# Antibody Fv variants against the Litoreibacter antibiotic biosynthesis monooxygenase

Target, the antibiotic biosynthesis monooxygenase from Litoreibacter: MTINTGPQVAEIVTFTLKDGTDQSAFLATLRATQSWVDGMPGFLGRQVTRGADGRWTDNILWANAACAKAAQDSFGRQTFAPDMGEALNHETLEMRHETVFMAAP

Starting Fv, numbered sequentially along each chain: VH: EVQLVQSGAEVKKPGESLKISCKGSGYTFTDYYIGWVRQMPGKGLEWMGDINPGNSKTYYSEKFKVQVTISADKSISTAYLQWSSLKASDTAMYYCARDYLGSLMNLGYWGQGTLVTVSS VL: DIVMTQTPLSLSVTPGQPASISCRSSQSLHDFAGKNQLHWYLQKPGQSPQLLIYEASNRAEGVPDRFSGSGSGTDFTLKISRVEAEDVGVYYCMQGVYGPATFGQGTKVEIK

Computed backbone of the complex, before any changes:
Amino acid sequence: MTINTGPQVAEIVTFTLKDGTDQSAFLATLRATQSWVDGMPGFLGRQVTRGADGRWTDNILWANAACAKAAQDSFGRQTFAPDMGEALNHETLEMRHETVFMAAP
Amino acid sequence: EVQLVQSGAEVKKPGESLKISCKGSGYTFTDYYIGWVRQMPGKGLEWMGDINPGNSKTYYSEKFKVQVTISADKSISTAYLQWSSLKASDTAMYYCARDYLGSLMNLGYWGQGTLVTVSS
Amino acid sequence: DIVMTQTPLSLSVTPGQPASISCRSSQSLHDFAGKNQLHWYLQKPGQSPQLLIYEASNRAEGVPDRFSGSGSGTDFTLKISRVEAEDVGVYYCMQGVYGPATFGQGTKVEIK
Repeated sequence: MTINTGPQVAEIVTFTLKDGTDQSAFLATLRATQSWVDGMPGFLGRQVTRGADGRWTDNILWANAACAKAAQDSFGRQTFAPDMGEALNHETLEMRHETVFMAAP
Repeated sequence: EVQLVQSGAEVKKPGESLKISCKGSGYTFTDYYIGWVRQMPGKGLEWMGDINPGNSKTYYSEKFKVQVTISADKSISTAYLQWSSLKASDTAMYYCARDYLGSLMNLGYWGQGTLVTVSS
Repeated sequence: DIVMTQTPLSLSVTPGQPASISCRSSQSLHDFAGKNQLHWYLQKPGQSPQLLIYEASNRAEGVPDRFSGSGSGTDFTLKISRVEAEDVGVYYCMQGVYGPATFGQGTKVEIK
């Protein structure tokens, strides 16, 4: 068996919430996503931030691109996925994968 | 060429068990989800659930969750749909399908269907 | 579950004339990449469903260019620019963004 060990990948998702979204409910949904992502192969770390302008960033570090894709394929099957979809302003939603060239504590 | 070949039509009585199959060829079987779709006579399409043959993880529509079991044997590139006790209301056409581009649930390649008839 | 609603449920078209089918979803079908996971299928009489359009607007391999899809979010349209006899059957929209995947009720297209 050959194990794919390509370079580490940052998955960067940016978005705003729909007007009137309850932030407590959204944070509960985010907590549910963390329980799921902890069990995904190749998960290395995550930061979820929000700027003063209301823009959120979810940055997930994956061991390689294959792990990131497997997580993406799994997401829609999770019970929290519709709640995430309802909370986000999809006009502002962007996602990209970027190769990690440097990381420091 | 991607192909999904299903087992033949079945005529059964209420209370009997049944396992129908879907054999995939022309691609790496473990790289793609296989889903099952029901079509009752004269009705539309209903997604029942799917399986990742690489790790055997399944996901079911709530409607079908306790009614059927989805499984796969990756050594022979075959997925299965199984009933432990058939009802007359299980009479339908059953399709297996694979996603088109390795994307989420977009069911691009379909088997020929397996007609299951359950009558006294 | 995401509810998919098609209109009309039945359509009778003179050969060579255009046809249009609407599909609406109970919530947005955007995935995280911003793609609309809305797909269109044709089931010809006595056949398995076949994929026509994936991700709202992309034609599957071998599908004639008289078929086109458009829309985003919750509202989507399939258009056939000139209906031919071989286009007869039931057309379904389906969302594939969140499990369980769900289909519209179907639109039966006939030649008349």

All structures and binding outcomes described here are computed predictions, not measurements.

## Target Arg77 and the CDR3 loops

The starting Fv is the first template, the design that a step modifies and is compared with. Step 1 changes heavy Met105 to Glu in CDR-H3, where the methionine lies against target Arg77. The variant is predicted to bind far more weakly, and it has no reliable modelled position on the target. An acid beside an arginine can look attractive, but the likely need here is for a nonpolar surface against the arginine's long side chain.

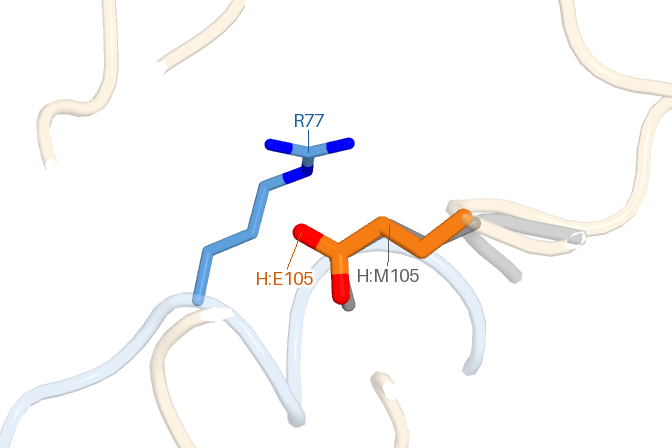
Heavy Met105 to Glu beside target Arg77, with the old side chain in gray, the new one in orange and target residues in blue. Throughout, dashed lines are the polar contacts of just the one model drawn; the discussion ignores those that don't recur across predictions.

Step 2 changes light Ala101 to Gly, at a CDR-L3 position with no consistent contact with the target. Predicted binding is reduced, and the placement of the Fv becomes uncertain. Contacts do not explain this, though the alanine may help the loop hold its shape.

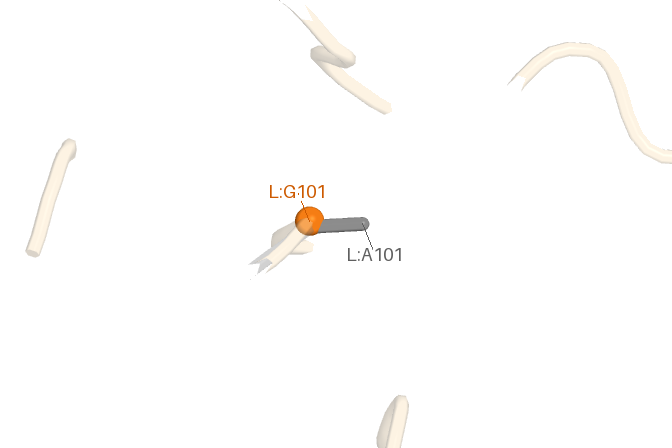
Light Ala101 to Gly, overlaid on the template's pose, with no target residue near enough to draw.

Step 3 changes heavy Leu104 to Gly, removing a CDR-H3 side chain that rests on target Asp73. This is predicted to improve binding, and the variant becomes the template. Gly104 only grazes target Arg77, while light Gln27 gains a hydrogen bond to target Glu86. Leucine is a poor partner for a charged carboxylate, and glycine may also let the loop settle more comfortably against the target helix.

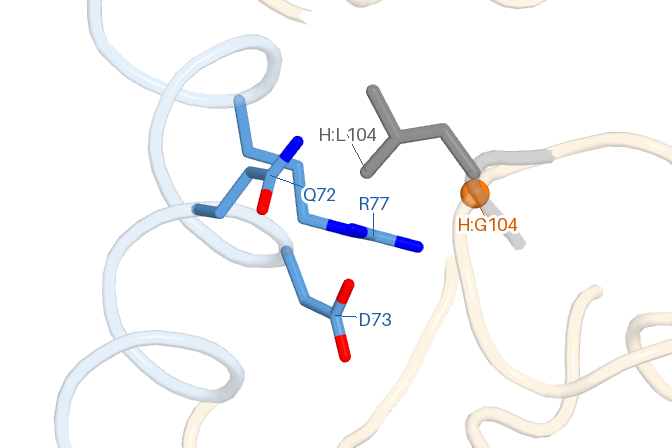
Heavy Leu104 to Gly, with target Gln72, Asp73 and Arg77.

Step 4 combines heavy Tyr59 to Phe with heavy Gly104 to Gln. The CDR-H2 tyrosine leans on target Arg77, which the glycine just brushes. The pair is predicted to impair binding, and no dependable arrangement of the complex emerges. Losing the tyrosine hydroxyl could be responsible, as could putting a side chain back at heavy 104, but the two effects cannot be separated.

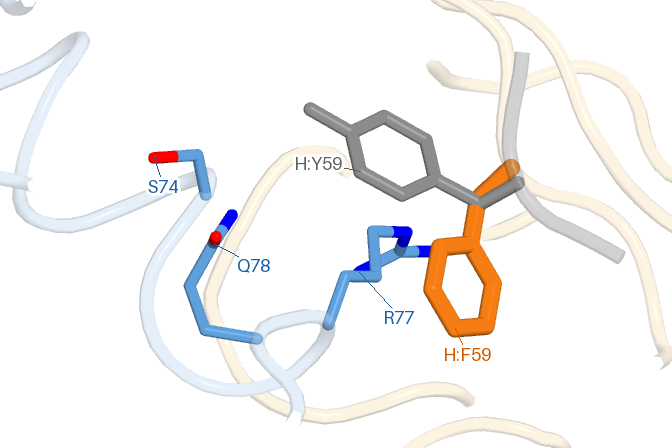
Heavy Tyr59 to Phe, with target Ser74, Arg77 and Gln78.

## CDR-L1 and the pocket around target Arg77

Step 5 changes light Gln27 to Tyr in CDR-L1. The glutamine lies along target Glu86 and hydrogen bonds both to it and to the backbone of target Pro82. The variant is predicted to bind more weakly. Tyrosine still sits against Glu86 but makes neither hydrogen bond, which suggests that the flexible amide supplies polar contacts that a rigid ring cannot reproduce.

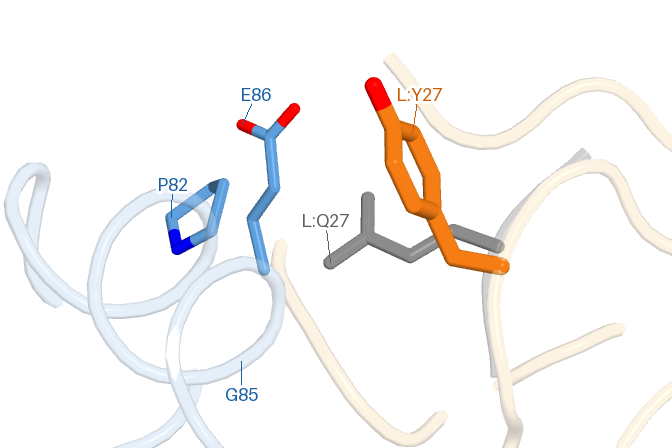
Light Gln27 to Tyr, with target Pro82, Gly85 and Glu86.

Step 6 pairs heavy Ser103 to Gly with light His30 to Tyr. The serine has only marginal contact with target Lys69 and Asp73, while the histidine rests on target His90 and hydrogen bonds to it through backbone and side chain. Predicted binding is improved, and both changes enter the template.

The backbone of heavy Gly103 now hydrogen bonds to target Arg77, and heavy Gly102 gives up its backbone bond to target Lys69. Light Tyr30 stays against target His90 without the hydrogen bonds. A more pliable CDR-H3 turning toward the arginine is a plausible source of the gain, although this step alone cannot assign the credit.

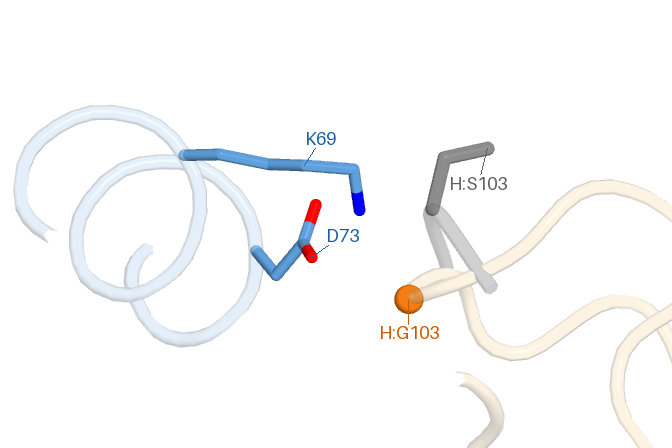
Heavy Ser103 to Gly, with target Lys69 and Asp73.

Step 7 changes heavy Asp50 to Asn and light Tyr98 to Trp. The aspartate, in CDR-H2, forms a salt bridge with target Arg77, and the tyrosine, in CDR-L3, covers target Ala81 and Pro82. Together the changes are predicted to diminish binding sharply, leaving no well-defined complex. Asparagine lacks the charge for a salt bridge and tryptophan needs more room than tyrosine, so either or both may be at fault.

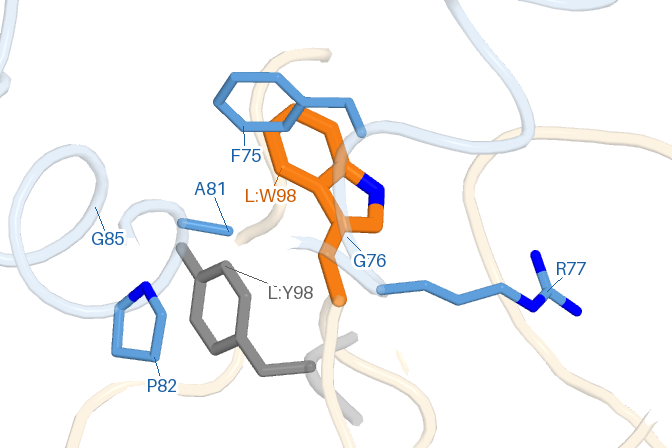
Light Tyr98 to Trp, overlaid on the template's pose, with target Phe75, Gly76, Arg77, Ala81, Pro82 and Gly85.

Step 8 changes heavy Met105 to Asp, replacing the side chain that flanks target Arg77. Predicted binding is greatly reduced, and the Fv cannot be placed with confidence. As with glutamate, the likely problem is a carboxylate that is costly to bury and cannot replace methionine's packing.

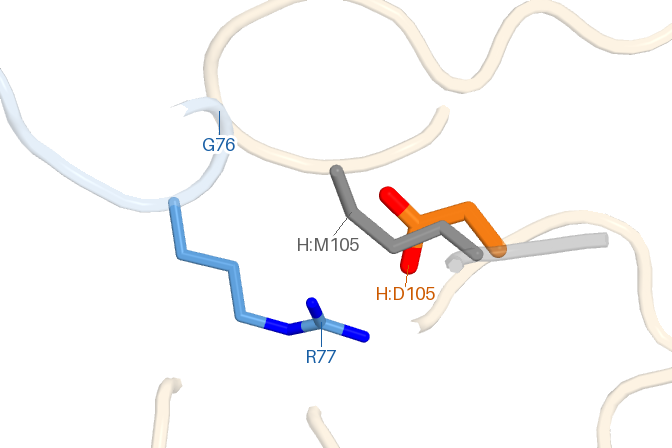
Heavy Met105 to Asp, overlaid on the template's pose, with target Gly76 and Arg77.

Step 9 combines heavy Asp50 to Glu, at the salt bridge to target Arg77, with light Tyr30 to Thr, at the contact with target His90. This variant is predicted to bind much more weakly. The Fv shifts on the target, heavy Glu50 finds no lasting partner, and light Thr30 only skims target His90 and Leu93. Light Gln27 also loses its hydrogen bonds to target Pro82 and Glu86. Glutamate keeps the charge, but its extra methylene may spoil the geometry of the salt bridge. A contribution from the threonine cannot be excluded here.

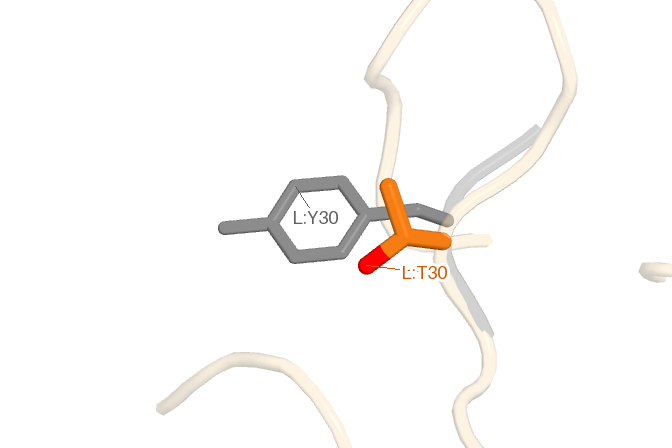
Light Tyr30 to Thr, with the template overlaid on the variant's pose and no target residue near enough to draw.

## The light chain at target Gly76 and Glu91

Step 10 changes light Gly99 to Tyr in CDR-L3, where the glycine shares a backbone-to-backbone hydrogen bond with target Gly76. The change is predicted to impair binding. The hydrogen bond survives and the ring adds contact with target Arg77, so the contacts alone do not account for the loss. A side chain this large may strain the loop or crowd its neighbours.

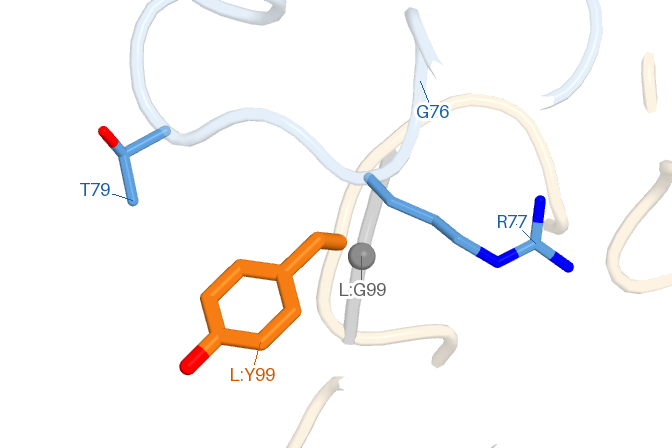
Light Gly99 to Tyr, with target Gly76, Arg77 and Thr79.

Step 11 changes light Ser28 to Arg, at a CDR-L1 position that has no stable target contact in the template. Predicted binding is reduced. The arginine reaches target His90 and forms a salt bridge with target Glu91. Elsewhere, heavy Gly102 regains its bond to target Lys69, light Phe32 meets target Val13, and light Tyr98 trades target Pro82 for Gly85. However, light Gln27 loses its hydrogen bonds to target Pro82 and Glu86, and the new contacts seem to be worth less than those they displace.

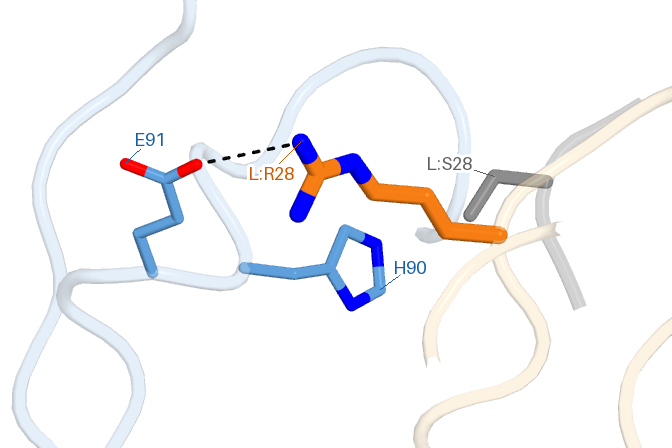
Light Ser28 to Arg, with target His90 and Glu91.

Step 12 changes light Gly99 to Ala, again at the backbone hydrogen bond with target Gly76. This is predicted to boost binding, and the change is carried forward. Alanine preserves the bond and sets its methyl group against target Arg77. Tyrosine has the same partners with the opposite outcome, so the site probably has room for only a small group. Alanine may also steady the loop.

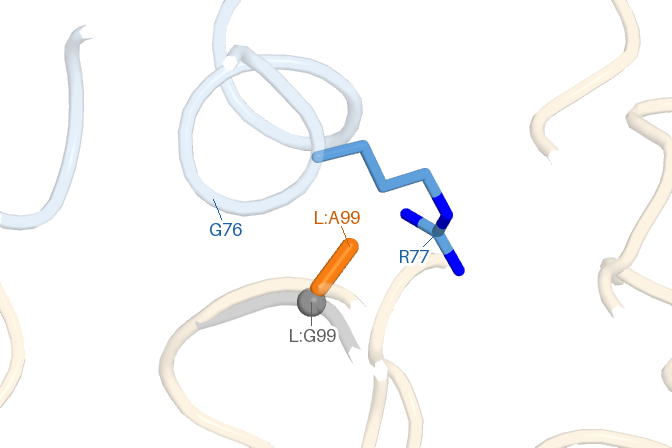
Light Gly99 to Ala, with target Gly76 and Arg77.

## The target surface from Ala81 to His90

Step 13 changes light Tyr30 to Thr alone, removing the ring that lies against target His90. Predicted binding is essentially unchanged, and the template keeps its tyrosine. Threonine makes only glancing contact with His90, so the ring's packing appears to add little. This also points to heavy Asp50 to Glu as the likelier cause of the loss in step 9, although the templates differ at light 99.

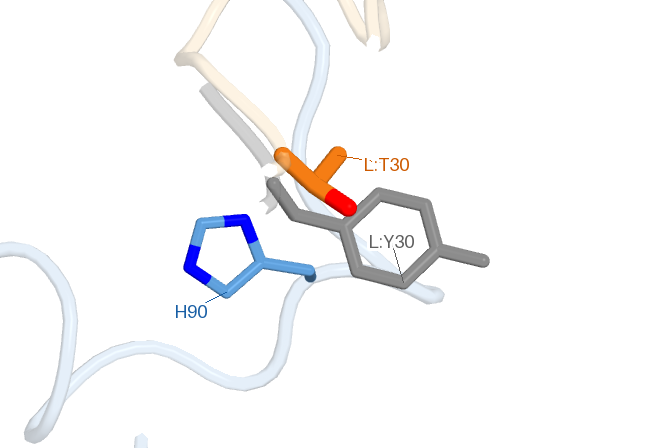
Light Tyr30 to Thr, with target His90.

Step 14 changes light Tyr30 to His, putting the starting residue at the same contact with target His90. The variant is predicted to bind more tightly and becomes the template. Histidine keeps the packing and restores the backbone and side-chain hydrogen bonds to His90, which probably sets it apart from tyrosine and threonine. By inference, the gain in step 6 comes from heavy Ser103 to Gly, despite the accompanying tyrosine.

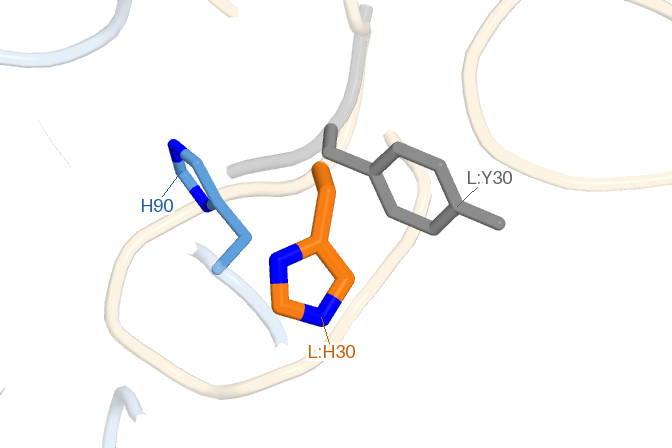
Light Tyr30 to His, with target His90.

Step 15 changes light Tyr98 to Trp by itself, enlarging the ring that sits over target Ala81 and Pro82. Predicted binding is sharply reduced. Tryptophan spreads across target Phe75, Gly76, Ala81 and Gly85 but leaves Pro82, and light Ser28 comes against target His90. Light Gln27 loses its bond to the target Pro82 backbone, and light His30 loses its side-chain bond to target His90. The larger ring seems to push CDR-L1 out of register, and it may account for at least part of the loss in step 7.

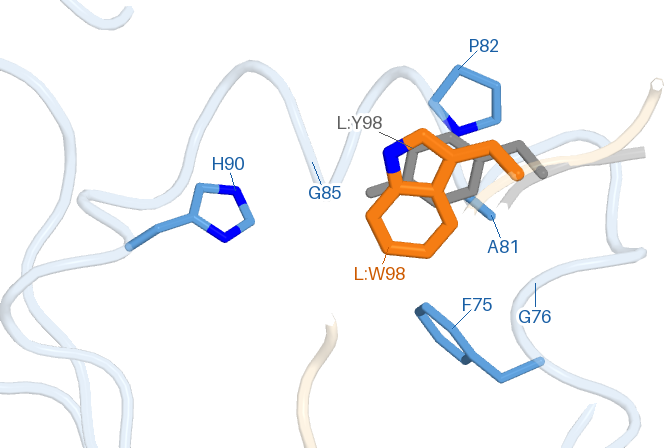
Light Tyr98 to Trp, with target Phe75, Gly76, Ala81, Pro82, Gly85 and His90.

Step 16 pairs heavy Met105 to Trp with light His30 to Leu. The methionine contacts target Gly76 and Arg77, and the histidine is hydrogen bonded to target His90. The combination is predicted to diminish binding. Both new side chains keep the same neighbours, but leucine makes no hydrogen bonds to His90. Light Phe32 also loses contact with target Met84, while heavy Tyr59 gains a hydrogen bond to target Gln78. The missing histidine bonds are a plausible cause, and the effect of the tryptophan alone is unknown.

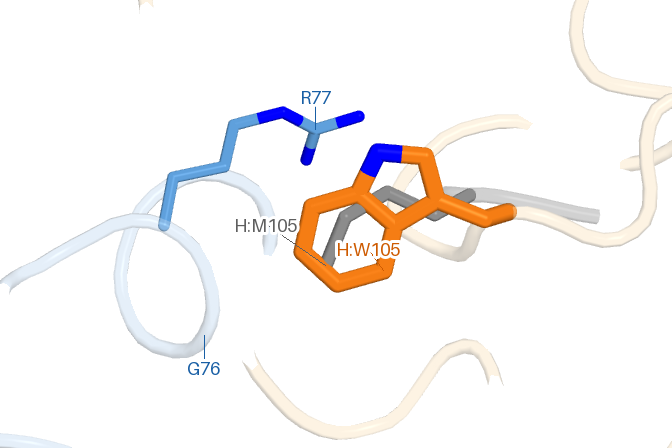
Heavy Met105 to Trp, with target Gly76 and Arg77.

Step 17 changes light Ser28 to Gly and light Tyr98 to Arg. The serine just reaches target Glu86, and the tyrosine rests on target Ala81 and Pro82. The variant is predicted to bind far more weakly. Gly28 has no persistent contact, Arg98 retains only Ala81, and light Gln27 loses its hydrogen bonds to target Pro82 and Glu86. A flexible, charged side chain probably suits this nonpolar patch poorly, though glycine could also loosen CDR-L1.

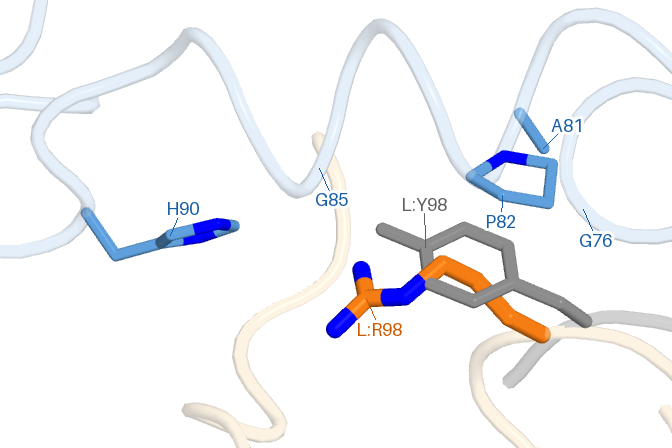
Light Tyr98 to Arg, with target Gly76, Ala81, Pro82, Gly85 and His90.

## The whole interface

The best design overall is the template from step 14: VH: EVQLVQSGAEVKKPGESLKISCKGSGYTFTDYYIGWVRQMPGKGLEWMGDINPGNSKTYYSEKFKVQVTISADKSISTAYLQWSSLKASDTAMYYCARDYLGGGMNLGYWGQGTLVTVSS VL: DIVMTQTPLSLSVTPGQPASISCRSSQSLHDFAGKNQLHWYLQKPGQSPQLLIYEASNRAEGVPDRFSGSGSGTDFTLKISRVEAEDVGVYYCMQGVYAPATFGQGTKVEIK

It differs from the start by heavy Ser103 to Gly, heavy Leu104 to Gly and light Gly99 to Ala. It is predicted to bind far more tightly than the starting Fv, and its interface is modelled with confidence.

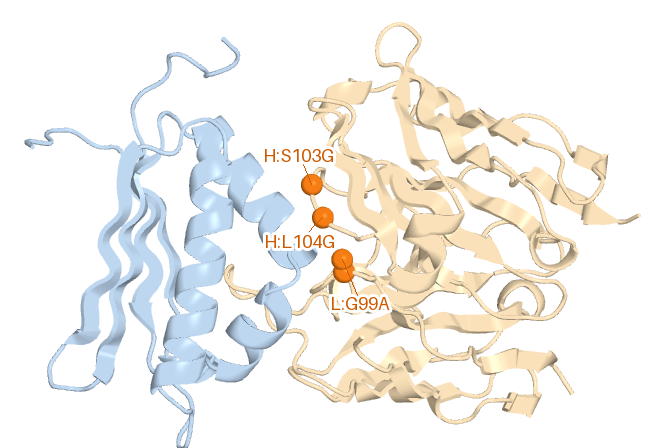
The whole final complex, with the target in pale blue, the Fv in pale orange and the side chains that differ from the start as orange spheres.

The predictions favor a binder that closely surrounds target Arg77. Heavy Asp50 supplies the countercharge, apparently at a length that matters, while heavy Tyr33, Tyr59 and Met105 pack around the side chain. Glycines at heavy 103 and 104 offer it backbone hydrogen bonds. At light 99, alanine adds a small nonpolar contact while keeping the backbone bond to target Gly76.

On the neighbouring surface, they favor tyrosine at light 98 over target Ala81 and Pro82, glutamine at light 27 to hydrogen bond with target Pro82 and Glu86, and histidine at light 30 to do the same with target His90. Light Phe32 occupies a hydrophobic patch of target Phe75, Met84, Leu88 and Leu93, although neither it nor heavy Tyr33 is varied here.

The predictions argue against acids at heavy 105, tyrosine at light 27 or 99, arginine at light 28, tryptophan at light 98 and glycine at light 101. They generally favor small residues that fit around target Arg77 over larger ones that gain contacts at the expense of the CDR-L1 hydrogen bonds.